Target, a plasmid stabilization system protein from Salinisphaera sp.: MQAAKLKPYPWKRLWRTFAAGTVVQIEFLRAARAEAREQAAYYQEIEAGLDECFIDELDRILALLSAYPAIGQRIAEDVRRLDLTGFPHAVVYRLEQGRLLILAISHHRRRPGYWRGRLSN

Starting nanobody: DVQLVESGGGVVQPGGSLRLSCVASGYTLGITYEGWYRQAPGKEREKVAHINGGSKTKYADSAKGRFTISRDESKNTVYLQMNSLRPEDTAAYYCRAIQAEKGRFYWGQGTLVTVSS

Computed backbone of the complex, before any changes:
Amino acid sequence: MQAAKLKPYPWKRLWRTFAAGTVVQIEFLRAARAEAREQAAYYQEIEAGLDECFIDELDRILALLSAYPAIGQRIAEDVRRLDLTGFPHAVVYRLEQGRLLILAISHHRRRPGYWRGRLSN
Amino acid sequence: DVQLVESGGGVVQPGGSLRLSCVASGYTLGITYEGWYRQAPGKEREKVAHINGGSKTKYADSAKGRFTISRDESKNTVYLQMNSLRPEDTAAYYCRAIQAEKGRFYWGQGTLVTVSS
């Protein structure tokens, strides 16, 4: 099996609504959304069920960020990161008034700061 | 080195129960994924159950309601409690552990379960 045979991972399965009882909205940049989908598809390919573990941990991190937006380590003026437990990824996000903008689901082996181009036109 | 060692297999009558254990050494369980798989003669290996780092569990349809996966982190052990066993459950049962952060995937040696009258 090669990458072209991986099923597209549906966004609804990756995303859960945090809207009940919260004022902080979480929004994904298109590139961050693609990274989450690609990693879920990869884990589904190598071990059925591991994709669900990845989604559960990502959902846990997003819920934590919705409740405590400033909990991530600051890595630039308005950009923070928070690592997933048990997976080699971090959520890189921009803390804005009224929302958290997810810039990347960053694999630890990616070049530091590769997502910076996503902040500009 | 990492080892996963299964035990608790044996011969039981239909309707019986067994508890399988998988003890890990060189690796701390409970981080990403532990699972139980089985392979009957002439069939492909199939997942029975898994438990993730947050202790969330999932079961194959054939196991729901009869089998329970659990983990005791103090003993570095994952269990499969199998109740209401059927002849169709006859298989070699394998422990699986995944440390996704390090890209490491492990299998145990297997333990044989035979359900026959």

The site combined a helical stretch of the target, where acidic E47, E52 and D56 lay among nonpolar I46, L50 and C53, with a loop bearing G86, F87 and P88. The binder met the helical stretch with its framework and all three variable loops (CDR1 to CDR3), and reached the target loop with CDR1 and CDR3. Numbering ran sequentially along each chain, without an antibody scheme. All structures and effects on binding were computed, and none was tested by experiment.

Trial 1 applied Y33F in CDR1 with I98Y and A100E in CDR3, and contact with the target was predicted to weaken sharply. Binder Y33 had rested against target G49, L50 and C53, I98 against E47 and L50, and A100 against F87. The variant could not be placed reliably. A lost hydroxyl, added bulk and a charge beside an aromatic ring were all possible causes.

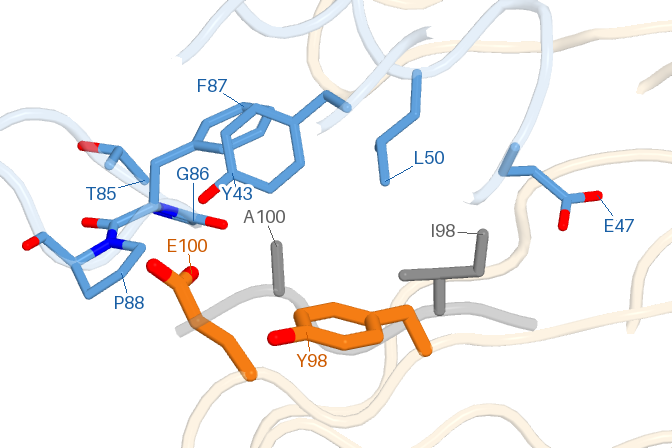
I98Y and A100E laid onto the starting pose near target L50 and F87, with old side chains gray, new ones orange and target residues blue. Only one of the repeated predictions is pictured each time, with dashes for its possible hydrogen bonds; the text counts only contacts that most of the models share.

Under T32Y in CDR1 and K58H in CDR2, trial 2, predicted affinity moved far downward. Binder T32 had hydrogen-bonded to the target G86 backbone and touched F87, while K58 had formed a salt bridge with target E52. No dependable pose emerged. Tyrosine may have crowded the loop, and mostly neutral histidine would be a poor salt-bridge partner.

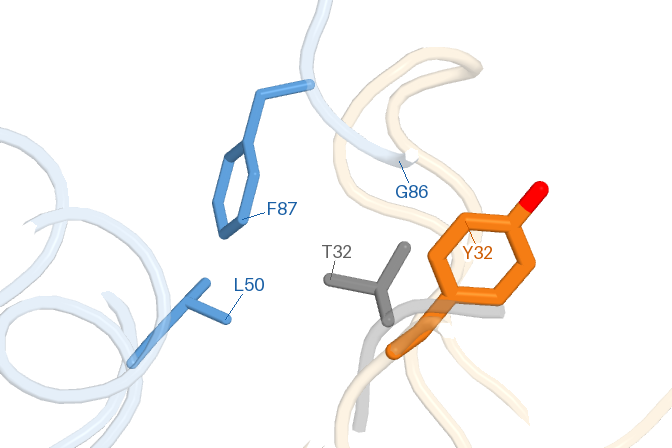
T32Y beside target L50, G86 and F87.

With T32R and Y33E acquired in trial 3, the modeled complex was much less stable. Both edits put charge where the binder had met largely nonpolar surface, including target L50, C53 and F87. The cost of burying those charges was a plausible reason, though the new geometry was uncertain.

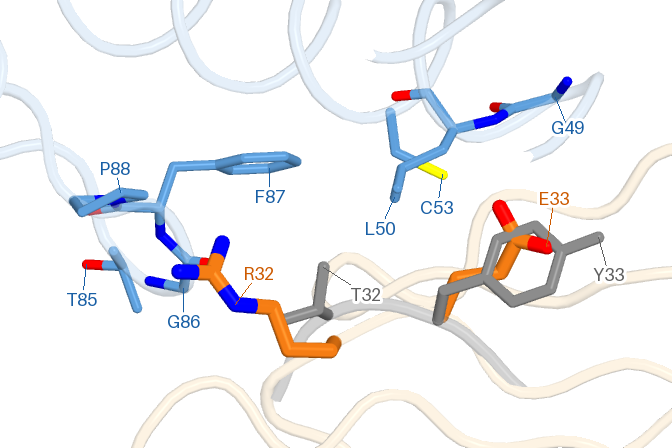
T32R and Y33E laid onto the starting pose near target L50, C53 and F87.

Trial 4, G53M in CDR2 and G103D in CDR3 — predicted call: no real difference. Neither glycine had held a steady contact. Binder M53 now lay against target E57, T85, G86 and F87, D103 grazed target Y42 and R109, and Y33 gained a hydrogen bond to target E47. The added contacts did not explain the flat result, and the starting design remained the template, the best so far.

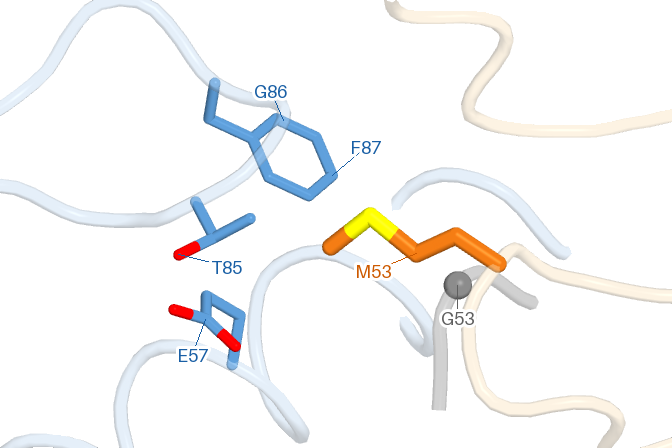
G53M with target E57, T85, G86 and F87.

When Y33S and the CDR3 edit E101S were applied in trial 5, binding was expected to weaken greatly. Serine was probably too short to replace either the Y33 ring on the target helix or the reach of E101 to target F87 and P88. There was no trustworthy pose to check this against.

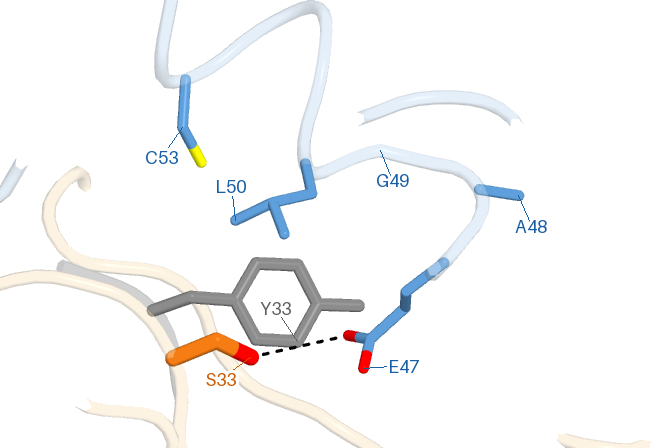
Y33S near target E47, G49, L50 and C53.

Under T32V, Q99E and A100P, trial 6, computed affinity moved upward. Binder V32 gave up threonine's hydrogen bond but sat against target G86 and F87. In CDR3, P100 reached target Y43 and L50 as well as F87, while E99 only brushed G86. New hydrogen bonds joined binder Y33 to target E47 and binder E101 to the G86 backbone. Fuller nonpolar packing and a stiffer CDR3 may have helped. All three edits entered the template.

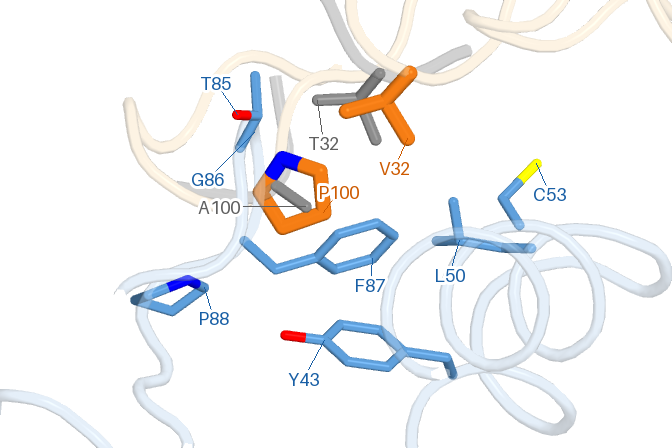
T32V and A100P with target Y43, L50, G86 and F87.

Once the binder acquired P100T and F105L in trial 7, the complex was predicted to be far less stable. These CDR3 edits removed the proline nestled against target Y43, L50 and F87 and the ring covering target I46. Either loss could have mattered, and the variant's placement was unresolved.

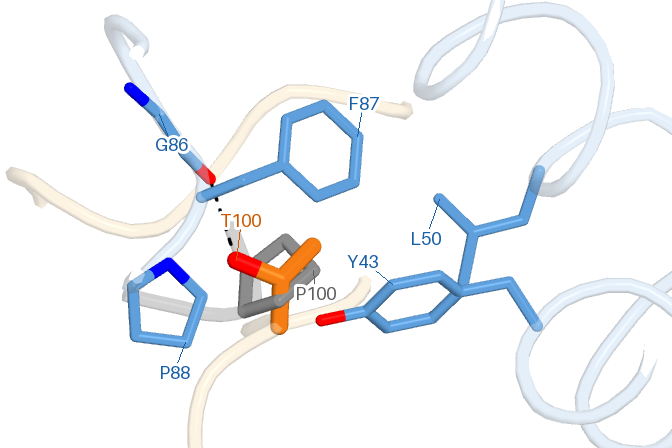
P100T near target Y43, L50 and F87.

Trial 8, Y33N, R96Y and E101M — computed call: far worse. Target E47 had held a hydrogen bond from binder Y33 and a salt bridge from R96 in CDR3, while binder E101 had bonded to the target G86 backbone. No reliable pose remained. Replacing both of those E47 partners at once was a plausible cause.

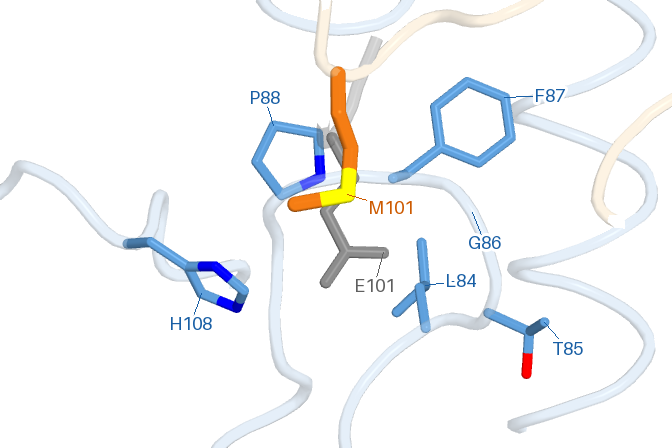
E101M beside target G86, F87 and P88.

When P100V and E101R were applied in trial 9, predicted binding persisted almost unchanged. Binder V100 kept proline's nonpolar partners. R101 still lay along target G86, F87 and P88, now hydrogen-bonding to the L84 and F87 backbones, although binder Y33 lost its bond to target E47. The loop seemed to tolerate either charge. Neither edit was kept.

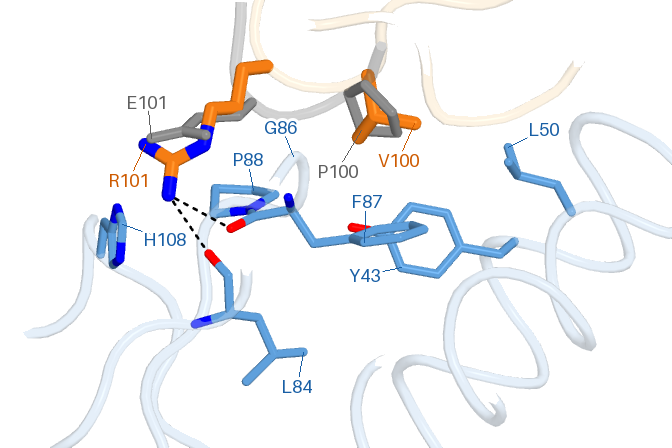
P100V and E101R with target Y43, L50, L84 and F87.

Under Y33A, E99L and E101A, trial 10, modeled affinity fell steeply. Binder E99 had made only glancing contact, so the likelier losses were the Y33 ring against target E47 and C53 and the E101 side chain along the target loop. Without a credible pose, this remained an inference.

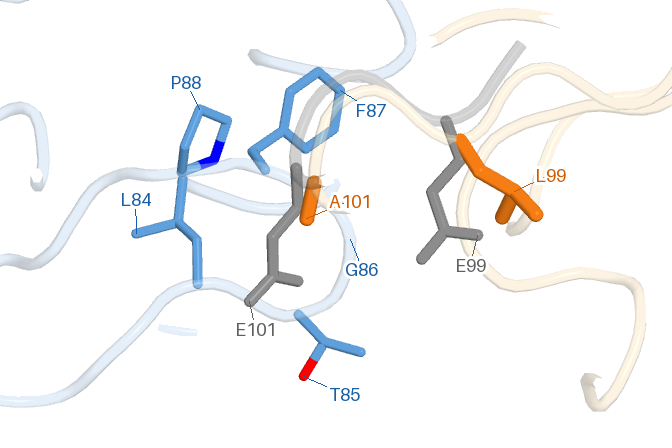
E99L and E101A near target G86, F87 and P88.

With Y33D, E99D and F105M in trial 11, the complex was expected to be much less stable. Aspartate at binder position 33 replaced a hydrogen-bond donor to target E47 with a charge likely to repel it, and flexible methionine replaced the ring on target I46. The new contacts could not be established.

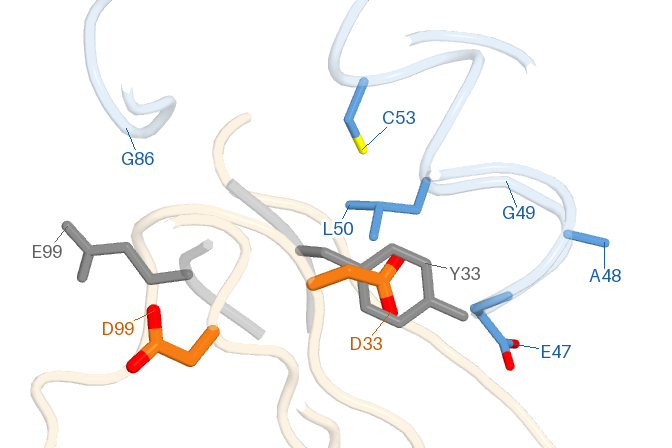
Y33D and E99D with target E47, C53 and G86.

Trial 12, K58Y and G103D — predicted call: better. The binder lost its salt bridge to target E52 and the packing of K56 against target D56, and neither Y58 nor D103 touched the target steadily. The contacts therefore did not explain the gain. Both edits joined the template.

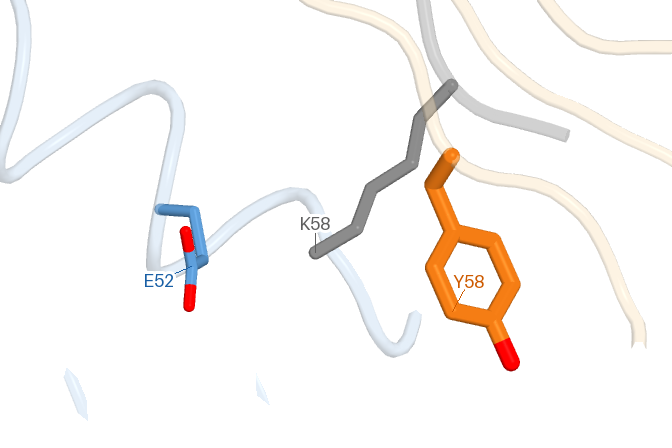
K58Y beside target E52.

When I31L in CDR1 and E101K were applied in trial 13, computed binding stayed about the same. Binder residue 31 remained at the fringe, near target T85. K101 kept the backbone-to-backbone hydrogen bond with target G86 and the packing along the loop, neither of which called for a particular charge. The template was left as it was.

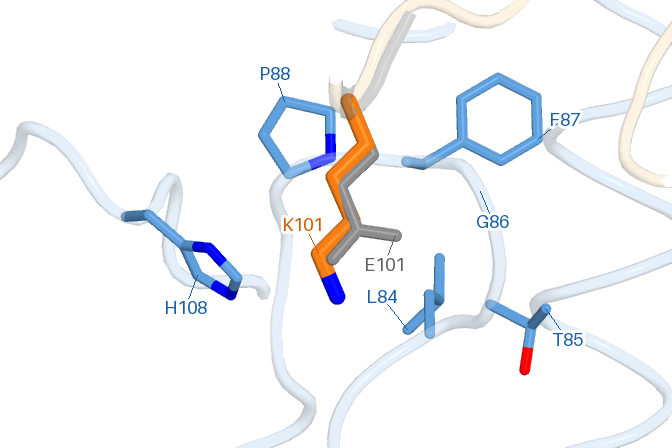
E101K with target G86, F87 and P88.

Under Y33D and P100F, trial 14, predicted affinity dropped a long way. An acid again replaced the tyrosine bonded to target E47, and phenylalanine may have been too large for proline's place among target Y43, L50 and F87. No convincing pose was found.

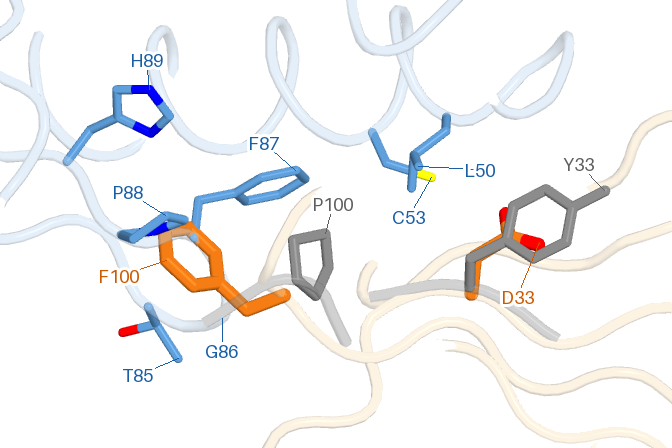
Y33D and P100F laid onto the template's pose near target L50, C53 and F87.

After the binder acquired Y58K and E101M in trial 15, the modeled complex was more stable. Restored K58 regained its salt bridge with target E52, and framework K47 formed one with target E47, though P100 lost touch with target L50. M101 kept the backbone bond to target G86 and laid a nonpolar chain along F87 and P88. Either edit could have supplied the gain, and both entered the template. The result suggested that Y33N or R96Y lay behind the decline in trial 8.

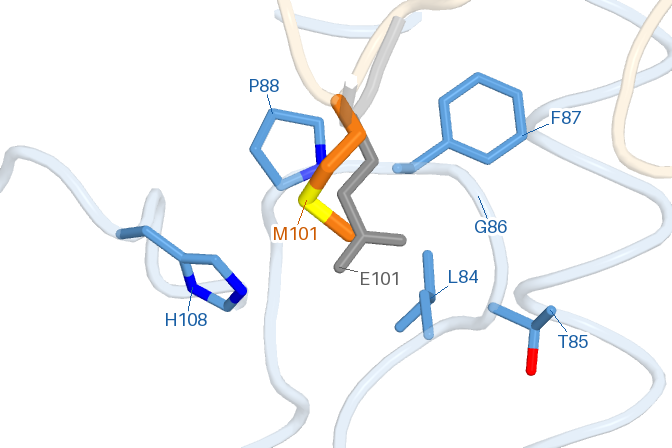
E101M among target G86, F87, P88 and H108.

Trial 16, N52F and G54N in CDR2 — computed call: far worse. Binder N52 had hydrogen-bonded to target D56. F52 instead leaned on target G49 and C53, while Y33 lost its own contact with C53 and N54 only skimmed D56. The new ring may have both cost a polar bond and displaced the tyrosine.

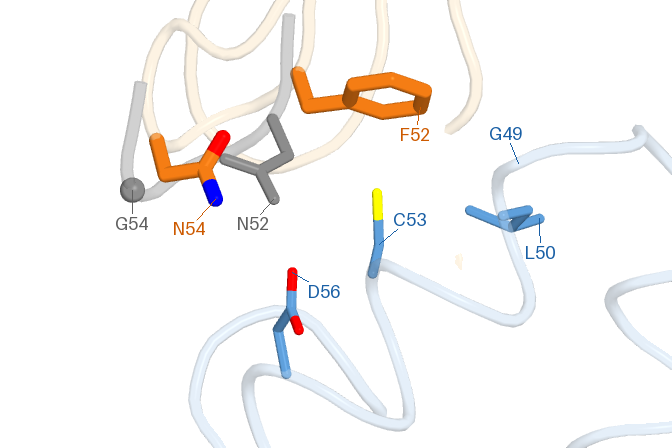
N52F and G54N with target G49, C53 and D56.

When G54N, K102R and F105I were applied in trial 17, contact with the target was predicted to weaken severely. Binder N54 grazed target D56 and R60, residue 102 had no steady contact before or after, and I105 scarcely reached target I46. Lost aromatic packing was one plausible cause. Another was the loss of glycine's backbone freedom at 54, shared with trial 16.

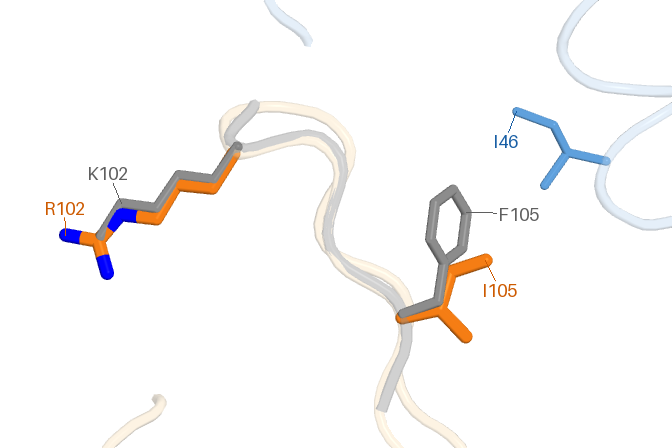
F105I and K102R with target I46.

The best design overall was the template from trial 15, carrying T32V, Q99E, A100P, E101M and G103D. It was predicted to bind far better than the start, with a confidently modeled interface.

Its sequence: DVQLVESGGGVVQPGGSLRLSCVASGYTLGIVYEGWYRQAPGKEREKVAHINGGSKTKYADSAKGRFTISRDESKNTVYLQMNSLRPEDTAAYYCRAIEPMKDRFYWGQGTLVTVSS

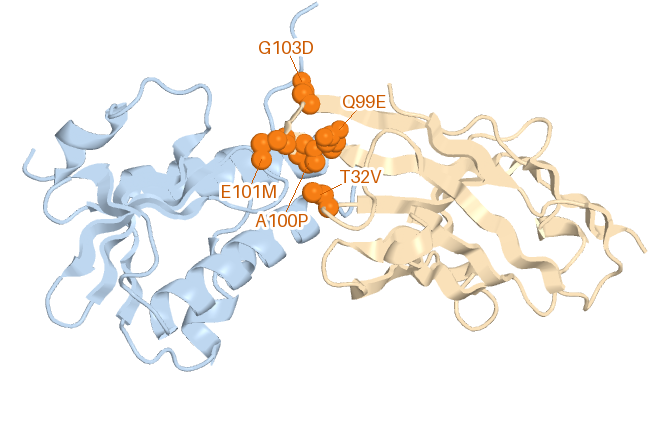
The whole final complex, with the target pale blue, the binder pale orange and side chains that differ from the start as orange spheres.

On the target's helical stretch, the predictions favored donors and positive charges facing the acids: binder Y33, Y37, K47 and R96 around target E47, and N52 at target D56. Binder K58 paired with target E52, though that bridge appeared dispensable. Nonpolar I98 and F105 covered target L50 and I46. Every variant replacing Y33 or F105 fared far worse, always alongside other edits, so keeping both rings was a consistent inference that no trial isolated.

At the target's G86 to P88 loop, the predictions favored compact nonpolar side chains, valine at binder position 32 and proline or valine at 100. Position 101 accepted long side chains of either charge, with neutral methionine in the best design. Positions 99 and 103 had no clear contact role. The changes to avoid, each seen only in combination, were bulk or charge at 32, polar or large residues at 100, short residues at 101, an aromatic ring at 52, asparagine for glycine at 54, and removal of the partners of target E47.